# Fitting a minibinder to a biotin carboxyl carrier protein

The starting design is a 63-residue minibinder with two helices, and the predictions give it no reliable resting place on its target, the biotin carboxyl carrier protein subunit of acetyl-CoA carboxylase from Flavobacteriales.

Target: MITGKYQNTSTAIDDLFISNYLVIKKEDYSITLEKNGVKYNCRLLHFDQENNSVLLKVNGKRVQITLEKQVDSILKKFGISSNSSTDVDQLKAPMPGVVLAIKVKPGDTIKKGDPLVILEAMKMENVLGSPIDGVIESIEVNENDTIEKNTSLIKFEKK

Starting design: SELKEAYVALNVFYDLLFEQMAREMEKGELSEEEKEMRFNMLNGLQNIINQLEKLIEKEEASQ

Here is the predicted structure of the unmutated complex.
């Protein structure tokens, strides 16, 4: 459940762009986007942290997105493989913070979930695990670097 | 498709939640358990956003 006692304000959000969208209205868990004169009213209806799913309403249509859980890696141990791997070529910072530790080096073979980087964010240590099986191509940051959201941390070798 | 609009909206909602948590942290309103819960919520939301990005890329590549 997403709630906040400090979010009952209406503001015009400046140019927050993903592929030419403008955010033109922001209210508590509701926004209006505009692209090429077309408006899209979006509401965040529900975020289910236990099931890793989010439910939105976009111009009256429900959109539900569910993240696959780590349980799929257990199924791989039983010989049940999934070919739904993503084409991930790098680990990016999920939030601003400070790099506390880098647990790998170029050339290391790693498995999905292996700890790669420890990030200090919001005064907590946050272990960033590998999103894929692969080999480390390069390390893009140094320990003690202050980084922003979406900073590239580690690049993986291409298959 | 509504996927691109959902992606943009989720990024905006992520930023709103992060800002709210930052204000709560500055005011000392959160216990250690609440801080961990907020971080897990934000991280989970970011993972959903990243998965949605990949779905949009796949959908565009098949057009």
């Amino acid at each position: 459940m997403i709630t906040g006692k400090y979010q009952n304000t209406s503001t015009a959000i400046d140019d927050l762009f993903i592929s030419n969208y403008l955010v033109i209205k922001k209210e508590d868990y509701s926004i209006t986007l505009e692209k090429n004169g077309v408006k899209y009213n979006c509401r965040l209806l529900h975020f289910d942290q236990e099931n890793n799913s989010v439910l939105l309403k976009v111009n009256g249509k429900r959109v539900q997105i569910t993240l696959e859980k780590q349980v799929d890696s257990i199924l791989k141990k039983f010989g049940i493989s999934s070919n739904s791997s993503t084409d991930v070529d790098q680990l990016k910072a999920p939030m601003p913070g400070v790099v506390l530790a880098i647990k790998v080096k170029p050339g290391d073979t790693i498995k999905k979930g292996d700890p790669l980087v420890i990030l200090e964010a919001m005064k907590m240590e946050n272990v960033l695990g590998s999103p894929i099986d692969g080999v480390i191509e390069s390390i893009e940051v140094n320990e003690n670097d202050t980084i922003e959201k979406n900073t590239s941390l580690i690049k993986f070798e291409k298959k | 498709s509504e996927l691109k609009e959902a992606y943009v909206a989720l990024n905006v909602f992520y930023d709103l939640l992060f800002e709210q948590m930052a204000r709560e942290m500055e005011k000392g309103e959160l216990s250690e358990e609440e801080k961990e819960m907020r971080f897990n919520m934000l991280n989970g939301l970011q993972n959903i956003i990243n998965q949605l990005e990949k779905l949009i890329e796949k959908e565009e590549a098949s057009q």

Every structure and binding outcome here is computed, not measured. Each variant is built on, and compared with, the best design so far, called the incumbent. Replacements always refer to the binder.

## 1. F18Y + I56A

These replacements, one per helix, alter residues with no dependable contacts. Would adopting them improve the starting design?

Result: Yes, a predicted improvement, and both are kept. The binder now settles with Y18 against the target's M95 and M122, and A56 against its F17. Aromatic rings pair well with methionine, but either replacement could be responsible.

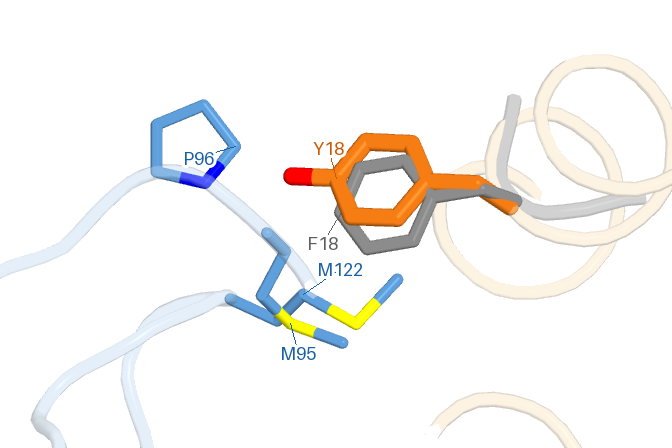
F18Y beside target M95, P96 and M122, with the old side chain gray, the new one orange and target residues blue. Only one of the repeated predictions is pictured each time, with dashes for its possible hydrogen bonds; the text goes by what most predictions agree on, which may be fewer bonds.

## 2. E5N + L10M + D15E

In the first helix, E5 hydrogen-bonds to target Y21, L10 rests on target V54 and L56, and D15 forms a salt bridge with target K149. Will this variant engage the target more strongly?

Result: No, far less strongly in the model, which no longer places the binder reliably. The replacements look conservative, but together they probably disturb contacts that depend on reach and shape.

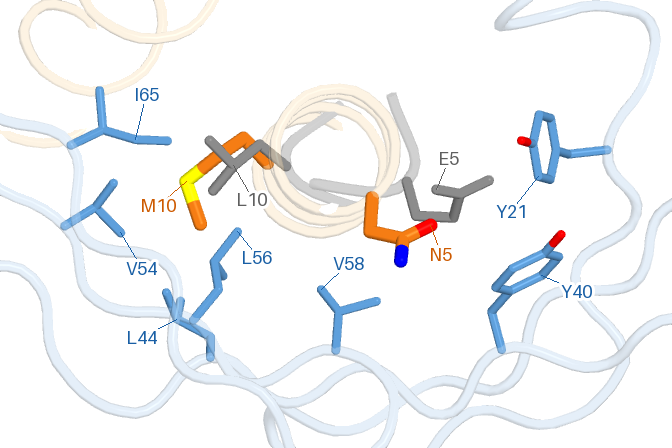
E5N + L10M, laid onto the incumbent's pose, near target Y21, Y40, V54 and L56.

## 3. M21F + E36R

M21 lies against target M122, while E36 has no consistent partner. Can we order this variant without fear of losing binding?

Result: Yes, predicted binding improves, and both are carried forward. F21 stays on target M122, and R36 only grazes target M124. A rigid ring may cover the methionine better, though the charge reversal could also contribute.

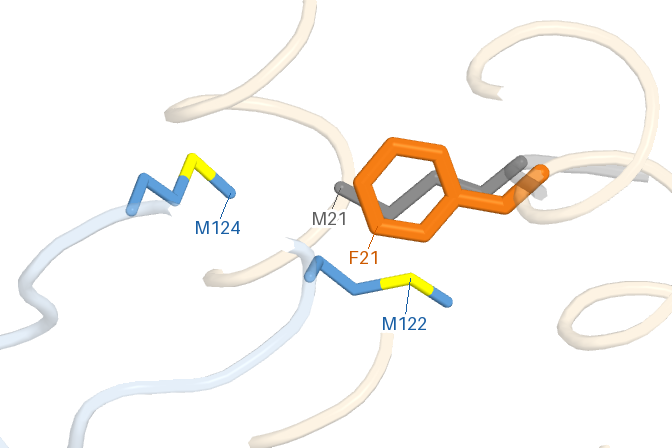
M21F beside target M122 and M124.

## 4. Q46F

Q46, in the second helix, touches target P94 and hydrogen-bonds to target N150. Does phenylalanine help, or is it a liability?

Result: It improves predicted binding and joins the incumbent. The ring spreads across the target's K92, A93, P94, K149 and N150. Proline and lysine stems offer nonpolar surface, and covering it probably outweighs the lost hydrogen bond.

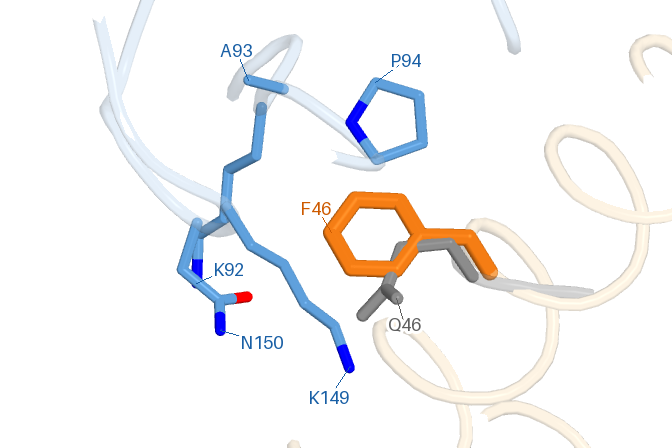
Q46F among target K92, A93, P94, K149 and N150.

## 5. L3I + M25A + M41Y

L3 has no regular contact, M25 touches target M122, and M41 touches target F47. Does this variant hold the target more firmly?

Result: No, about as firmly in the prediction, so the incumbent stays. I3 finds no partner, A25 still reaches target M122, and Y41 adds target Q49. Binder Y18 loses target M122, so gains and losses may cancel.

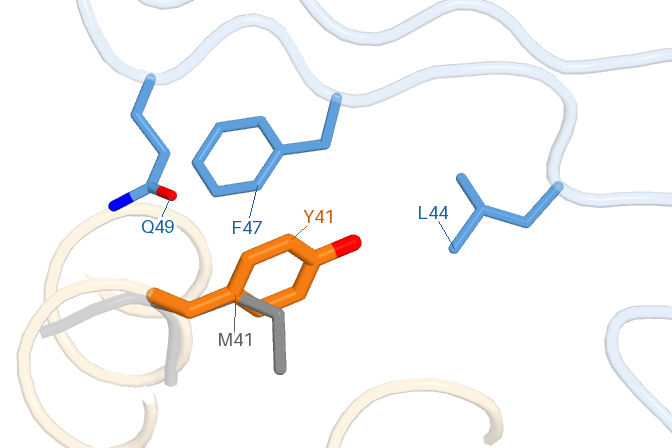
M41Y near target L44, F47 and Q49.

## 6. S62L

S62, at the end of the second helix, makes no steady contact. Would switching to leucine give a better design?

Result: No, it is predicted to be a lateral move and is set aside. L62 reaches target I80, but a hydrophobic contact this peripheral probably adds little.

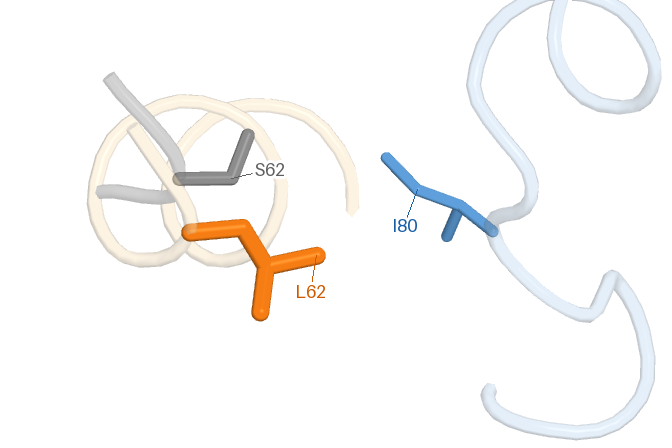
S62L beside target I80.

## 7. Y7F + Y18F + N47I

Y7 sits on target F17 and I18, Y18 on target M95 and M122, and N47 on target L67. Will these less polar residues engage more strongly?

Result: No, modelled binding is about the same, and the incumbent stands. F7 only brushes target S19, while I47 adds target P131. F18 keeps both methionines, suggesting that the ring matters more than the hydroxyl.

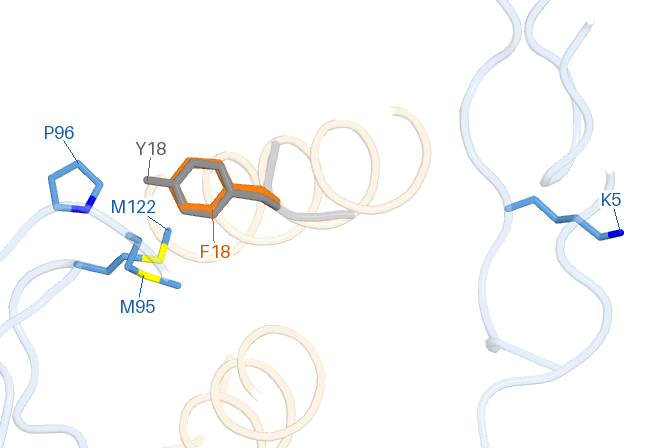
Y18F near target M95, P96 and M122.

## 8. L16V

Binder L16 only skims target I2 and K26. Can we shorten it without losing binding?

Result: Yes, binding should hold steady by this prediction, though without a gain the variant is dropped. V16 leans on target K26, a flexible lysine that probably accommodates either side chain.

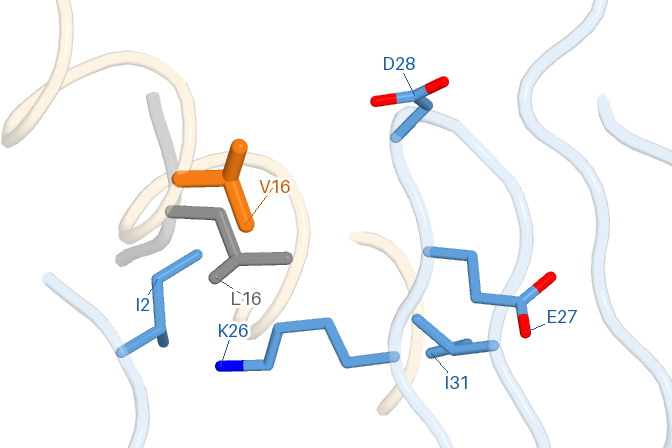
L16V near target I2, K26, E27 and D28.

## 9. E24K + M41Y + K58I

E24 has no steady partner, M41 meets target F47, and K58 grazes target S84. Is this combination a help or a liability?

Result: It helps predicted binding, and all three are kept. Y41 covers target F47 and Q49, I58 meets target T86, and K24 remains free. M41Y also appeared in the neutral fifth variant, so the added nonpolar contact at 58 is a plausible, unproven contributor.

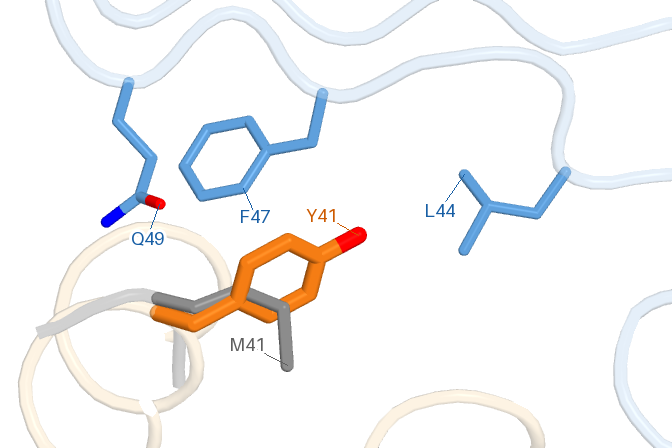
M41Y beside target L44, F47 and Q49.

## 10. L3N + Y18K + N40I

L3 now touches target I74, Y18 covers target M95 and M122, and N40 brushes target Q49. Is the target held more firmly after these replacements?

Result: No, far less firmly in the model, and the binder shifts position. I40 gains target Q49, but N3 makes only glancing contacts and K18 has no steady partner. Putting polar groups against two hydrophobic patches is the likely cost.

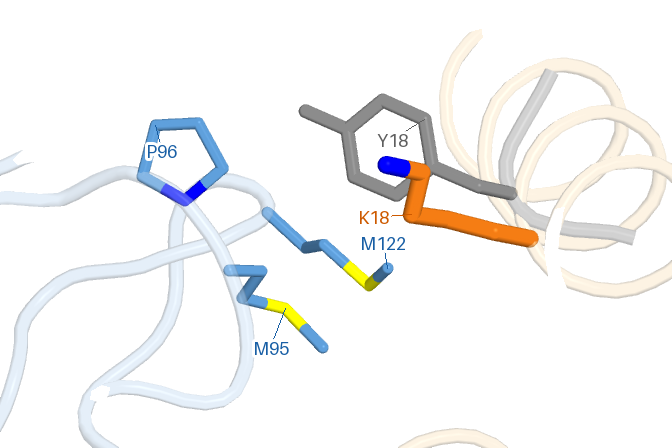
Y18K near target M95, P96 and M122.

## 11. K4R + L10Y + L52H

K4 touches target S19 and Y21, close to the like-charged target K35. L10 rests on target V54 and L56, and L52 on target I65. Would this variant improve on the incumbent?

Result: No, it is a large predicted setback. R4 keeps only target Y21, Y10 keeps only target V54, and H52 loses its partner. These aliphatic strand residues probably suit leucine better than polar rings, though the individual effects are unresolved.

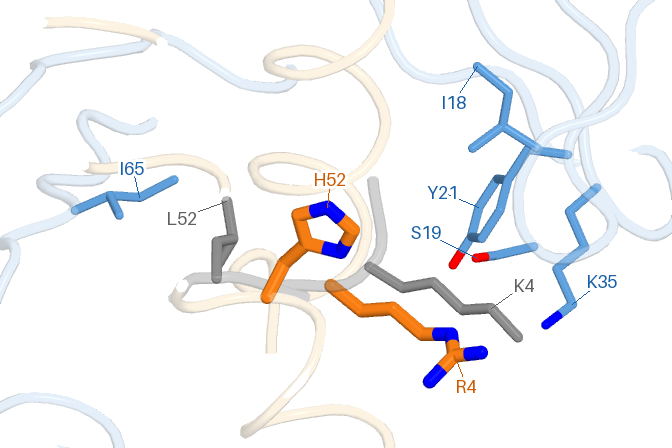
K4R + L52H with target S19, Y21, K35 and I65.

## 12. Y41F + F46N

Y41 touches target F47 and Q49, while F46 spans target K92 to P94, K149 and N150. Will the variant bind more strongly?

Result: No, about as strongly in the prediction, so the incumbent remains. F41 keeps target F47, and N46 touches target P94. Both N46 and binder N50 hydrogen-bond to target N150, which may compensate for the missing ring. The salt bridge from binder D15 disappears without an overall penalty.

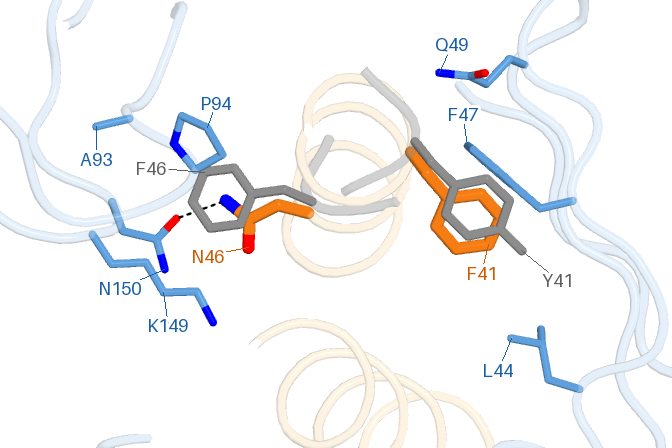
Y41F + F46N near target F47, Q49, P94 and N150.

## 13. L3I + F13I + E57K

L3 touches target I74, F13 lies across target Y29, S30, I31, R43, L44 and L56, and E57 is unengaged. Can we order this variant without sacrificing binding?

Result: Yes, predicted binding improves, and all three are adopted. I3 keeps target I74, I13 retains target Y29, I31 and L44, and K57 reaches target F17. Binder A6 gains target L56 as binder L10 loses it, so the smaller residue at 13 may let the helix reseat, although no replacement is isolated.

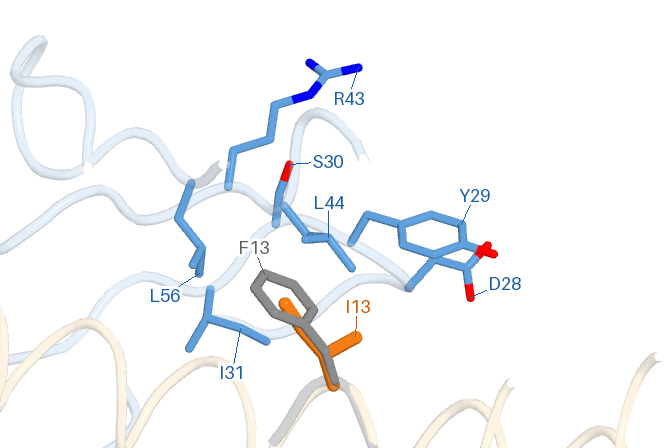
F13I among target Y29, I31, R43, L44 and L56.

## 14. I13F + F46E

I13 contacts target Y29, I31 and L44, and F46 covers the patch around target P94. Does this pair help, or is it a liability?

Result: It is a large predicted liability. F13 regains its former contacts, while E46 hardly reaches target K149. Since earlier incumbents tolerated F13, the likelier cause is a charged group that leaves the proline patch uncovered.

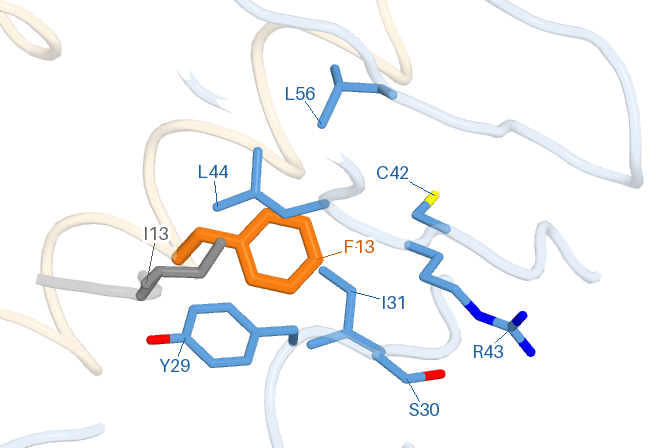
I13F among target Y29, I31, C42, L44 and L56.

## 15. F39M + G44L

F39 touches target P94, M95, M124, N126 and L128, whereas G44 only grazes target F47. Does this variant grip more firmly?

Result: No, the modelled grip is about equal, and the variant is not kept. M39 retains target M95, M124 and N126, and L44 meets target Q49 and N52. Methionine probably preserves enough nonpolar bulk, or the leucine offsets a loss.

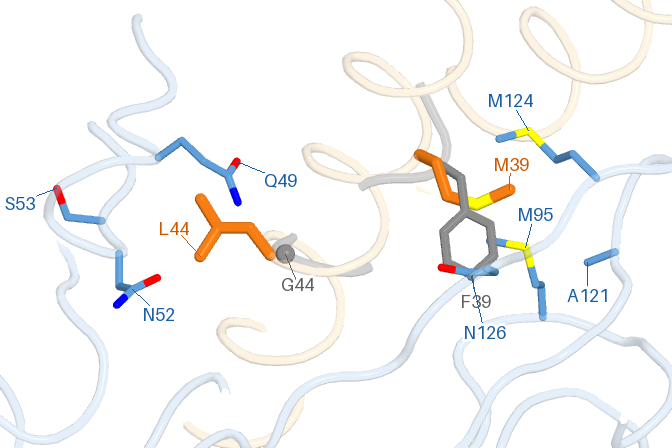
F39M + G44L near target Q49, N52, M95, M124 and N126.

## 16. L16M + F39T + L55Q

L16 touches target K26 and D28, F39 covers the patch around target M95, and L55 skims target I65, V71 and T86. Would swapping to this variant be an improvement?

Result: No, it is a predicted setback. M16 adds target E27 and Q55 meets target T86, but T39 holds only target M124 and N126. Threonine may be too short to reach target M95, which both phenylalanine and methionine touch.

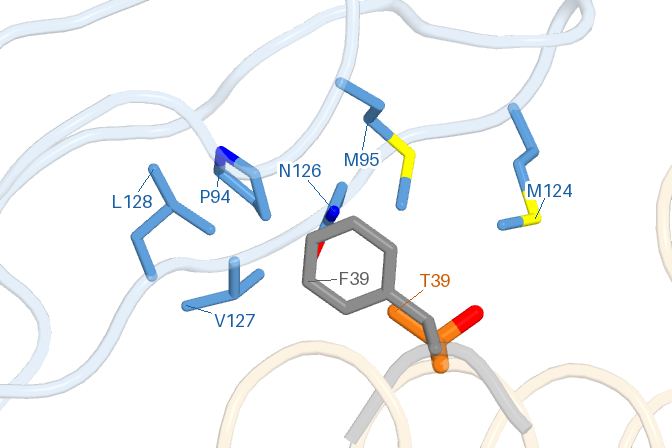
F39T near target P94, M95, M124, N126 and L128.

## 17. A56V

A56 sits against target F17. Will valine engage the target more strongly?

Result: No, less strongly in the model. V56 has no steady contact, and several first-helix contacts disappear. A branched side chain probably crowds this spot, which fits the earlier gain when I56A arrived alongside F18Y.

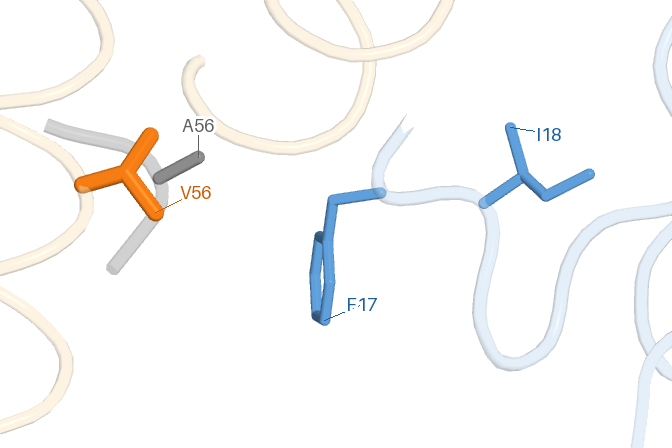
A56V beside target F17 and I18.

## 18. S62M

S62 now touches target F78. Can we order methionine here without losing binding?

Result: Yes, predicted binding holds steady, and the incumbent stays. M62 touches target F78 and I80, while binder E59 loses target F78. As with leucine, extra bulk at this end seems to buy little.

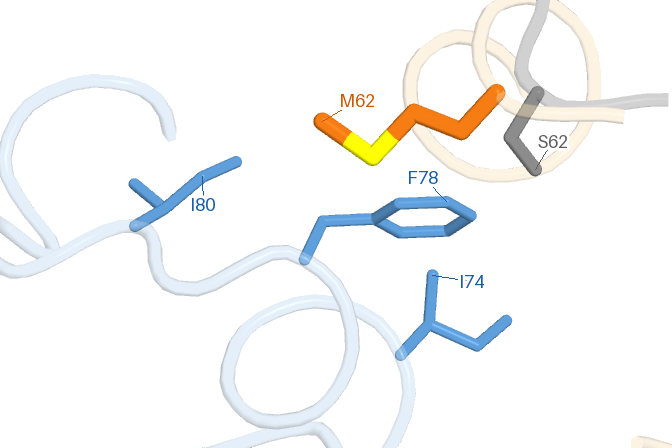
S62M near target I74, F78 and I80.

## What the target wants

The best design is the thirteenth variant, predicted to bind far better than the start, with a confidently modelled interface. It carries L3I + F13I + F18Y + M21F + E24K + E36R + M41Y + Q46F + I56A + E57K + K58I.

Final design: SEIKEAYVALNVIYDLLYEQFARKMEKGELSEEEKRMRFNYLNGLFNIINQLEKLAKIEEASQ

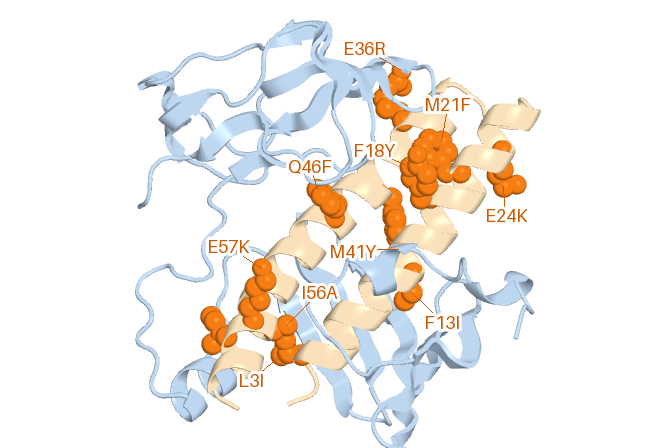
The final complex, with the target pale blue, the binder pale orange and side chains that differ from the start as orange spheres.

The predictions favor nonpolar coverage from both helices, though most evidence comes from combined replacements. Around the target's M95, M122 and M124, they favor aromatic rings at binder positions 18 and 21 and a large hydrophobic residue at 39. Against the target's strands, they favor aliphatic residues at 10, 13 and 52, with another at 3 facing target I74. Binder E5 and K54 supply polar contacts with target Y21 and D89, respectively.

The clearest single-position lessons are phenylalanine over glutamine at 46, beside target P94, and alanine over valine at 56, beside target F17. Asparagine at 46 also appears tolerable, and positions 16 and 62 are permissive.

The predictions argue against branching at 56 and, less directly, against charge at 18 or 46, polar residues at 3 or 52, a short side chain at 39, and replacing leucine at 10.